Biochemist: The target is a DUF4160 domain-containing protein from Bacillales: MPKISEFGGISIYLYYNDHDPPHFHVIYSELRTRIEIMTGEYLREDKPLPRTKEKDVIMWLDIHKGDMIKAWYECRCKEAPRKIPPLY

The starting minibinder is: HHHQEEEERRRIAKEVMAILNFMLQWSQNYVRRARRRGVKKRRIARILRRVYSMMRDIIKEYADELSEEEIREAKRILREMLRLIRRVEQ

Predicted starting complex, target first:
């Protein structure tokens, strides 16, 4: 599962299993969660990030939404996904 | 080498068009799923507008790689998204 960005103790990973809606993985400390690319919402029953970190991730996603979908598509095609600049 | 650059440009253009078509298809399927689950139509429309915005950003970012025909097709896809949003809001 390639890491495509990191900032503020947050690590962003892509997963190319094609049975779920397009999503990415967020790791922060011991917390692991998943966010849908299209909606910006957590996958069902996933734990939310702390509020400040959630805002950072959503802001990052909004800035890079085009690159995010393209990186996801690259993973689906079994290609190395692009790295995406950190929020800070 | 112009040949390699043109092949890469065409590859990028094909990927962009595939992504846009996938996002439209995803949106159509999302509306069906969300309606079945009782999601309010204002929320469905907001999500579709977010997807529409993502499509516009992709087209703007990769416009130089797209042919005129591909740009016309991308615009047609955007119009389909607007039609879908309008149907949801009705």
């Amino acid at each position: 599962m390639p890491k495509i960005s990191e900032f503020g103790g947050i690590s962003i990973y892509l997963y190319y299993n094609d049975h779920d809606p397009p999503h990415f993985h967020v790791i922060y400390s011991e917390l692991r969660t998943r966010i849908e690319i299209m909606t910006g919402e957590y996958l069902r029953e996933d734990k939310p990030l702390p509020r400040t970190k959630e805002k950072d991730v959503i802001m990052w996603l909004d800035i890079h939404k085009g690159d995010m979908i393209k990186a996801w598509y690259e993973c689906r095609c079994k290609e190395a996904p692009r790295k995406i600049p950190p929020l800070y | 080498h112009h040949h390699q650059e043109e092949e890469e440009r065409r590859r990028i253009a094909k990927e962009v068009m595939a992504i846009l078509n996938f996002m439209l298809q995803w949106s159509q399927n999302y509306v069906r799923r969300a309606r079945r689950r009782g999601v309010k139509k204002r929320r469905i429309a907001r999500i579709l507008r977010r997807v529409y915005s993502m499509m516009r950003d992709i087209i703007k970012e990769y416009a130089d790689e797209l042919s005129e025909e591909e740009i016309r097709e991308a615009k047609r896809i955007l119009r389909e998204m607007l039609r879908l949003i309008r149907r949801v809001e009705q």

Structural biologist: Nothing here is measured; structures and outcomes alike are computed predictions.

Biochemist: The first trial is F22H. Binder Phe22 rests against target Pro22 and Trp72. Will the target be bound less tightly?

Structural biologist: Yes, less tightly, by prediction. The binder shifts, and His22 only grazes target Asp20 and Pro22. The smaller, more polar ring probably covers this nonpolar patch poorly. The starting design remains our reference until a variant beats it.

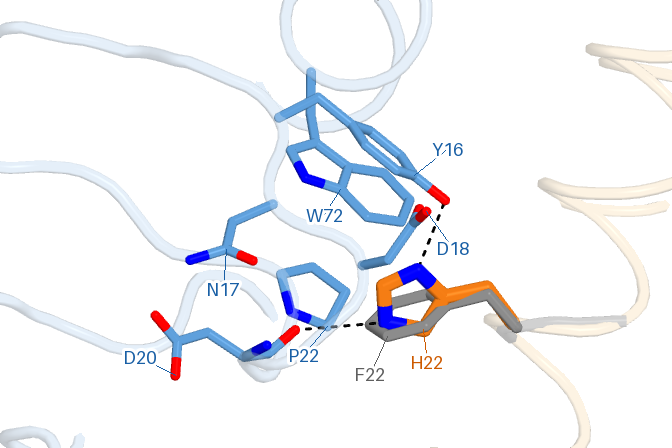
F22H near target Pro22 and Trp72, old binder overlaid on the new pose, with the old side chain gray, the new orange and target residues blue. Here and below, any dashes link polar atoms that lie close in one sampled model; the description keeps to bonds found in a majority of the models.

Biochemist: Binder Glu15 forms a salt bridge with target Lys70 but lies near the target's like-charged Glu74 and Glu79. Would E15L be a gain or a loss?

Structural biologist: A large predicted loss, with no reliable placement of the binder. Losing the bridge may contribute, but leucine's shape could also be responsible.

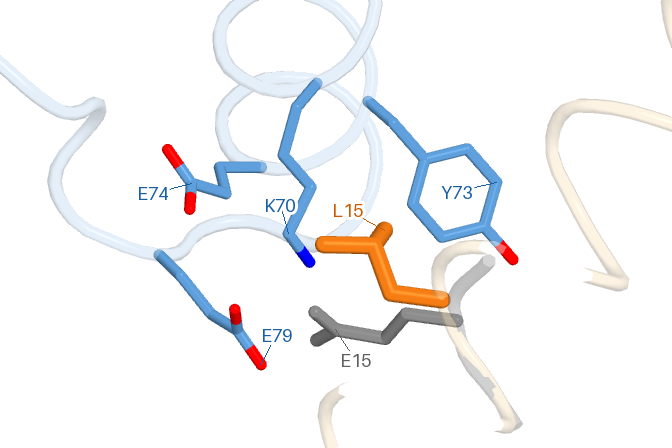
E15L overlaid on the earlier pose, near target Lys70, Tyr73, Glu74 and Glu79.

Biochemist: In the binder's second helix, Arg43 pairs with target Glu41. Is R43Q a gain or a loss, in your view?

Structural biologist: Seemingly a wash in the prediction. Gln43 hydrogen-bonds to the same glutamate, which may compensate for the salt bridge.

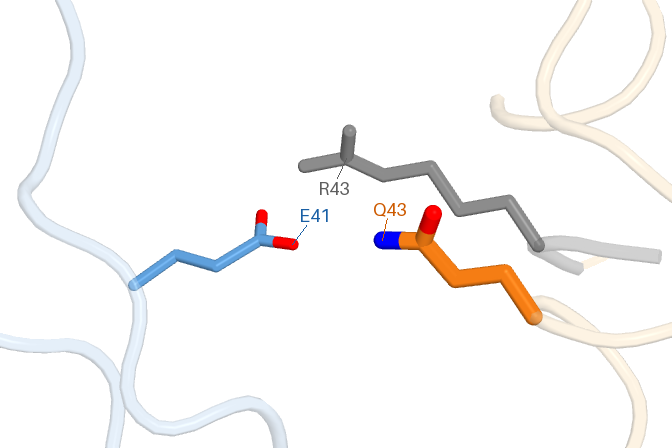
R43Q beside target Glu41.

Biochemist: Arg37, in the binder's first helix, makes no consistent target contact. Will R37F loosen binding?

Structural biologist: No, predicted binding is about equally tight. Phe37 finds no lasting partner either, which probably explains the indifference.

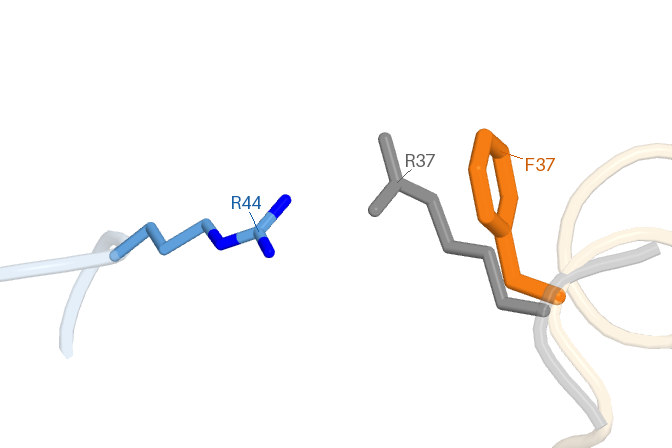
R37F with target Arg44.

Biochemist: Binder Ile47 sits against target Thr39. Would I47E help or hurt?

Structural biologist: It is predicted to hurt badly, and no dependable pose emerges. Replacing a nonpolar contact with a charge likely costs both packing and hydration, and target Glu41 might add repulsion.

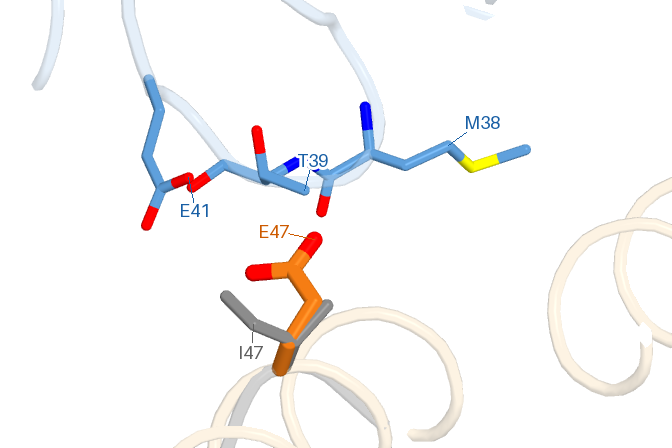
I47E overlaid on the earlier pose, near target Met38, Thr39 and Glu41.

Biochemist: F22L changes the binder ring lying on target Pro22 and Trp72. Do you see a gain or a loss?

Structural biologist: A loss, as modelled. Leu22 keeps both partners, and binder Arg33 gains a salt bridge with target Glu36, but binder Ile19 leaves target Lys70. Being nonpolar seems insufficient here; the broad phenyl face probably fits better.

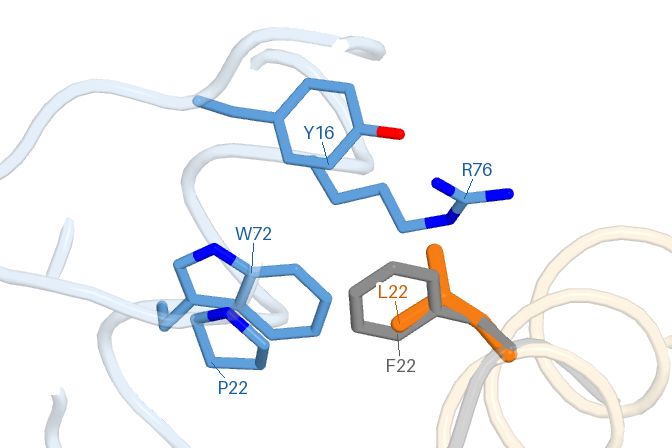
F22L near target Pro22 and Trp72, old binder overlaid on the new pose.

Biochemist: Next is R11H/F22L/R37Q. Binder Arg11 grazes target Glu79, while Phe22 covers its nonpolar patch and Arg37 is free. Will the target be held less tightly?

Structural biologist: Yes, by prediction. In a shifted pose, His11 hydrogen-bonds to target Lys78, Gln37 brushes target Glu41, and Leu22 retains only target Pro22. F22L is the likely culprit, since it hurts alone.

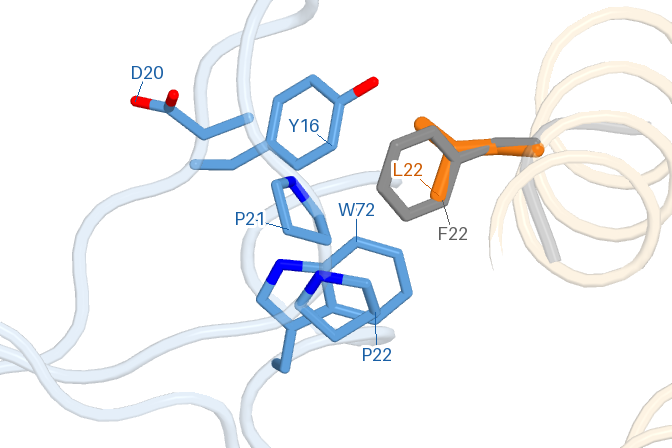
F22L in the triple variant near target Pro21, Pro22 and Trp72, old binder overlaid on the new pose.

Biochemist: Binder Glu15 bridges to target Lys70, binder Met23 touches target Met38, and binder Glu61 lies near target Asp67. Would E15H/M23V/E61Y be a gain or a loss?

Structural biologist: Neither one, as computed. His15 meets target Tyr73, Val23 still reaches target Met38, and Tyr61 has no regular partner. Reduced repulsion may offset the lost bridge, but the effects cannot be separated.

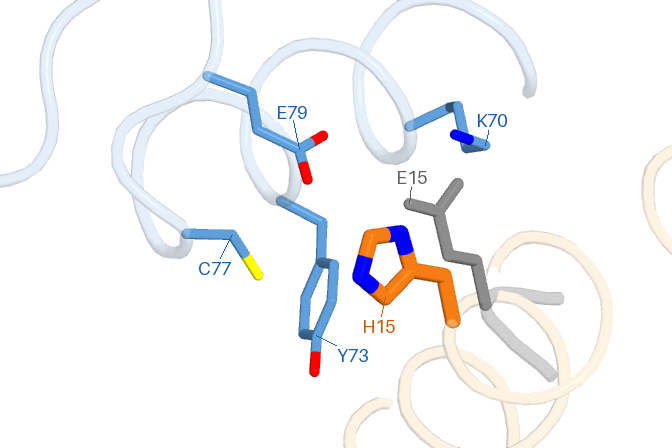
E15H near target Lys70, Tyr73 and Glu79.

Biochemist: Binder Arg11 skims target Glu79, binder Arg43 pairs with target Glu41, and binder Met54 contacts target Met38, Lys65 and Ile69. How do you judge R11K/R43I/M54I?

Structural biologist: A predicted gain, making it the new reference. Lys11 still skims its glutamate, Ile43 has no partner, and Ile54 rests on target Lys65 and Ile69. Binder Tyr30 now meets target Thr39, and binder Arg50 hydrogen-bonds to the backbone of target Asp62. Compact isoleucine may seat the helix better, though this trial isolates no substitution.

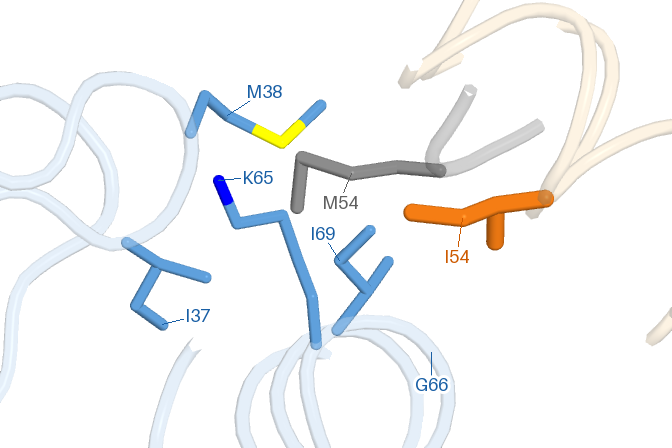
M54I near target Met38, Lys65 and Ile69.

Biochemist: In this reference, binder Phe22 still covers target Pro22 and Trp72. Will F22H weaken binding here?

Structural biologist: Yes, greatly, by prediction, leaving no trustworthy pose. Histidine's failure in both backgrounds suggests that the patch needs a large nonpolar ring.

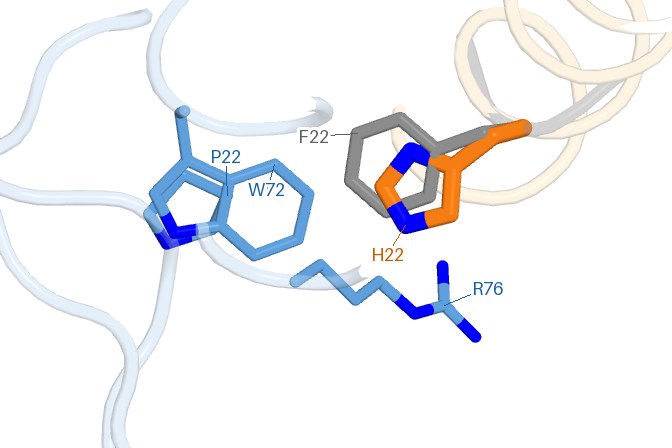
F22H overlaid on the earlier pose, near target Pro22, Trp72 and Arg76.

Biochemist: Binder Ala18 and Ile19 both touch target Tyr73, and binder Glu61 now bridges to target Lys70. Would A18M/I19Y/E61W be a gain or a loss?

Structural biologist: A large computed loss, with the binder's placement uncertain. Bulkier side chains may crowd the target's tyrosine, and tryptophan cannot keep the salt bridge, but no single substitution can be blamed.

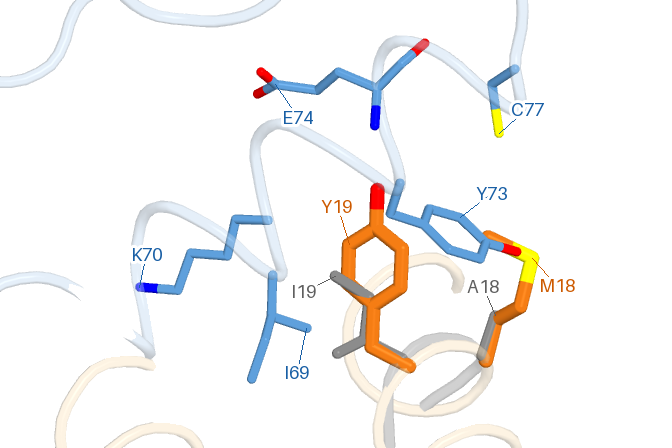
I19Y and A18M overlaid on the earlier pose, near target Lys70 and Tyr73.

Biochemist: Binder Ile54 lies against target Lys65 and Ile69. What is your view of I54G?

Structural biologist: Seemingly a heavy loss; no convincing complex is predicted. Glycine removes the packing side chain and may also destabilize the second helix.

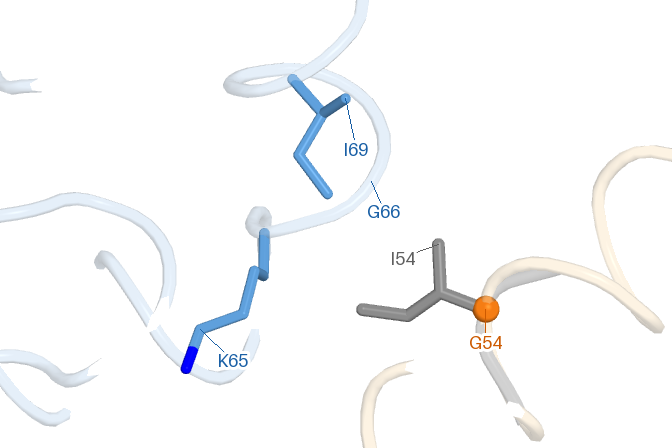
I54G overlaid on the earlier pose, near target Lys65, Gly66 and Ile69.

Biochemist: Binder Glu15 now sits near target Glu79, without its original salt bridge. Will the target be bound less tightly after E15M?

Structural biologist: No, more tightly, as modelled, and this becomes the reference. Met15 lies on target Tyr73, and binder Val51 picks up target Met38. Packing apparently replaces repulsion. Yet leucine also removes the charge and fares badly, so methionine's flexibility, or the changed background with no bridge to lose, probably matters.

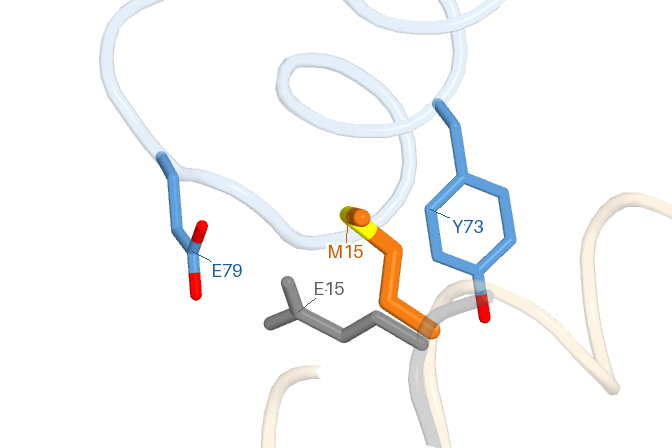
E15M near target Tyr73 and Glu79.

Biochemist: Binder Ile54 here contacts target Lys65. Would I54M, restoring the original residue, be a gain or a loss?

Structural biologist: A large predicted loss. Met54 reaches target Met38 as well as Lys65, but binder Lys11, Met23 and Trp26 lose contacts with target Glu79, Ile69 and Glu36, respectively. The longer chain may disturb the fit elsewhere, which supports a role for M54I in the earlier gain.

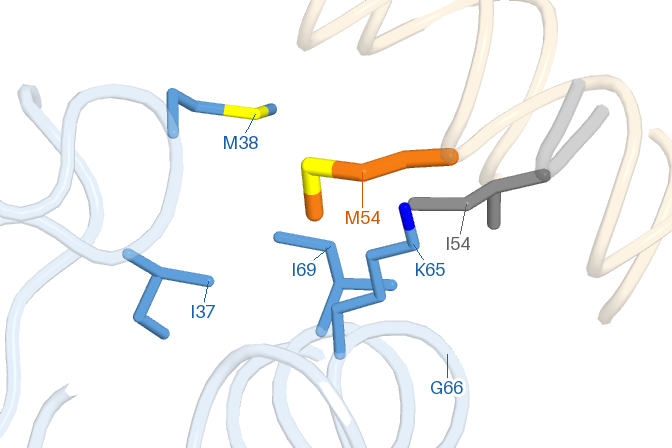
I54M near target Met38, Lys65 and Ile69.

Biochemist: Binder Ile19 spans target Lys70 and Tyr73. Do you expect I19V to help or hurt?

Structural biologist: It seems to hurt predicted binding. Val19 keeps only the tyrosine contact; one carbon smaller, it probably fills the space less well.

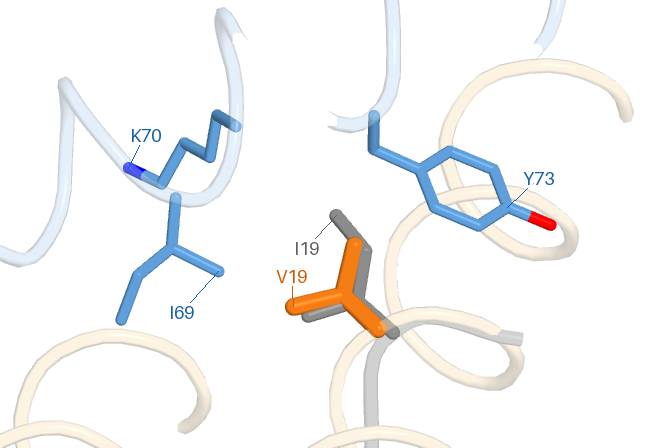
I19V near target Ile69, Lys70 and Tyr73.

Biochemist: Will I19F, at that same contact with target Lys70 and Tyr73, loosen binding?

Structural biologist: No, computed binding is about equal, so Ile19 stays. Phe19 meets target Ile69 and Tyr73. Binder Phe22 gains contacts, while binder Trp26 trades target Glu36 and Thr39 for Pro22, and these rearrangements may cancel out.

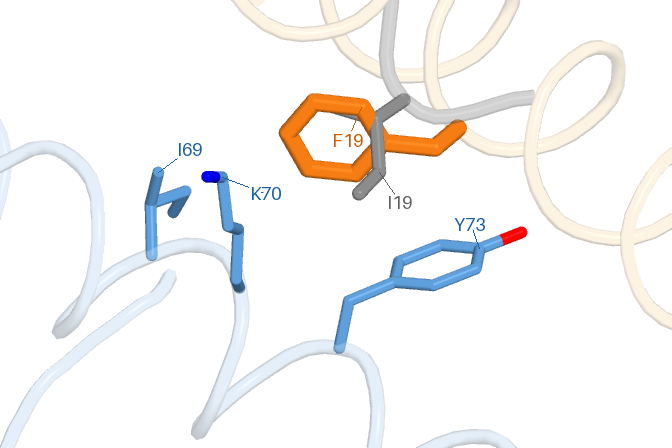
I19F near target Ile69, Lys70 and Tyr73.

Biochemist: Binder Ile58 only brushes target Lys70. Would I58E be a gain or a loss?

Structural biologist: Neither, by prediction, so it is not kept. Glu58 forms a salt bridge with that lysine, but the attraction may only repay the cost of stripping water from the charges.

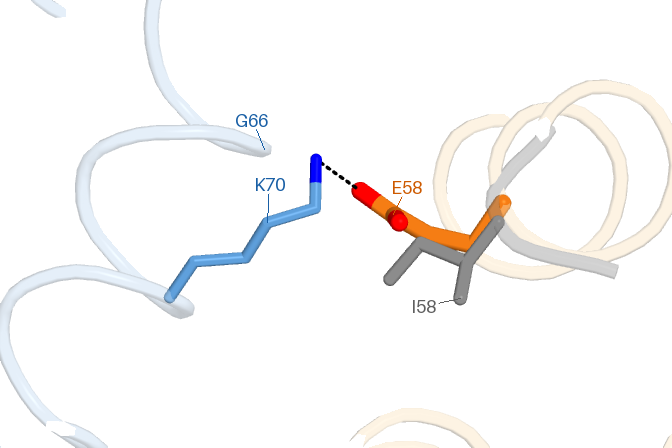
I58E near target Gly66 and Lys70.

Biochemist: Binder Ala18 presses against target Tyr73. Is A18G a gain or a loss, in your view?

Structural biologist: Seemingly a gain in predicted binding, and it becomes the reference. Gly18 hardly reaches the tyrosine, but binder Trp26 now meets target Pro22, and binder Ile58 settles on target Lys70. Glycine usually costs helix stability, yet removing the methyl may let neighboring residues fit closer.

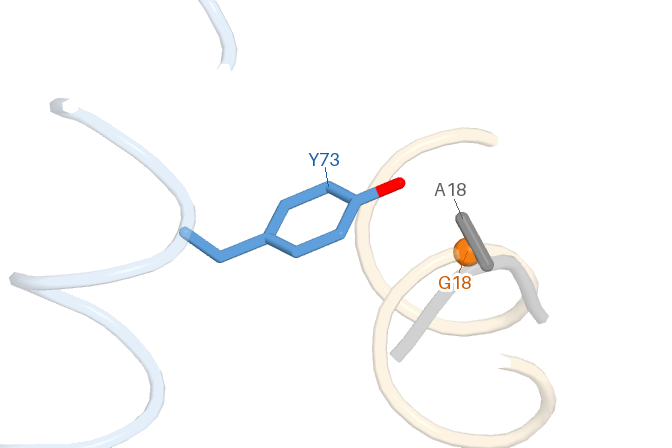
A18G beside target Tyr73.

Biochemist: Binder Ile19 touches target Lys70 and Tyr73, binder Ile54 touches target Lys65 and Ile69, and Met81 in the binder's third helix has no regular target partner. Will I19V/I54M/M81V weaken binding?

Structural biologist: Yes, greatly, as predicted. Val19 and Met54 keep those partners, Met54 adds target Met38, and Val81 stays uninvolved. However, binder Tyr30 leaves target Thr39, and binder Arg50 loses its hydrogen bond to the target's Asp62 backbone. I19V and I54M each hurt alone, so they probably account for this.

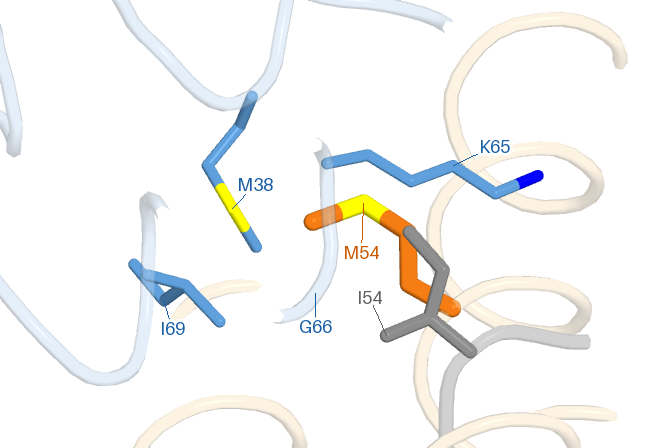
I54M in the triple variant, near target Met38, Lys65 and Ile69.

Biochemist: Which design is best overall?

Structural biologist: The one carrying R11K/E15M/A18G/R43I/M54I, predicted to bind far better than the start, with a confidently modelled interface: HHHQEEEERRKIAKMVMGILNFMLQWSQNYVRRARRRGVKKRIIARILRRVYSIMRDIIKEYADELSEEEIREAKRILREMLRLIRRVEQ

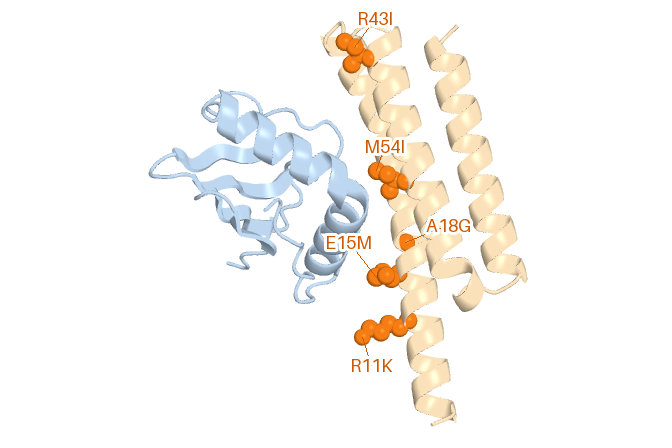
The final complex, target pale blue and binder pale orange, with side chains that differ from the start as orange spheres.

Biochemist: What does this target want from a binder?

Structural biologist: The predictions favor a closely fitted, mostly nonpolar face across two helices. On the first, they favor phenylalanine at 22 against target Pro22 and Trp72, and isoleucine or phenylalanine at 19 against target Tyr73, with flexible methionine at 15 and tiny glycine at 18 nearby. On the second, they favor isoleucine at 54 against target Lys65 and Ile69, and nonpolar Ile47 against target Thr39.

Binder Trp26 and Tyr30 also cover target Thr39, and binder Met23 meets target Ile69. Binder Arg33, Arg50 and Glu61 form salt bridges with target Glu36, Asp62 and Lys70, respectively. None of these six is changed alone, so their value is inferred from contacts. Binder positions 37, 43 and 58 tolerate the single substitutions tried.

The predictions disfavor histidine or leucine at 22, valine at 19, glutamate at 47, glycine or methionine at 54, and added bulk at 18, 19 and 61 together. Leucine at 15 fares badly in the starting background. An extra contact or salt bridge is no guarantee of a predicted gain, so judge each side chain by how the whole face fits around it.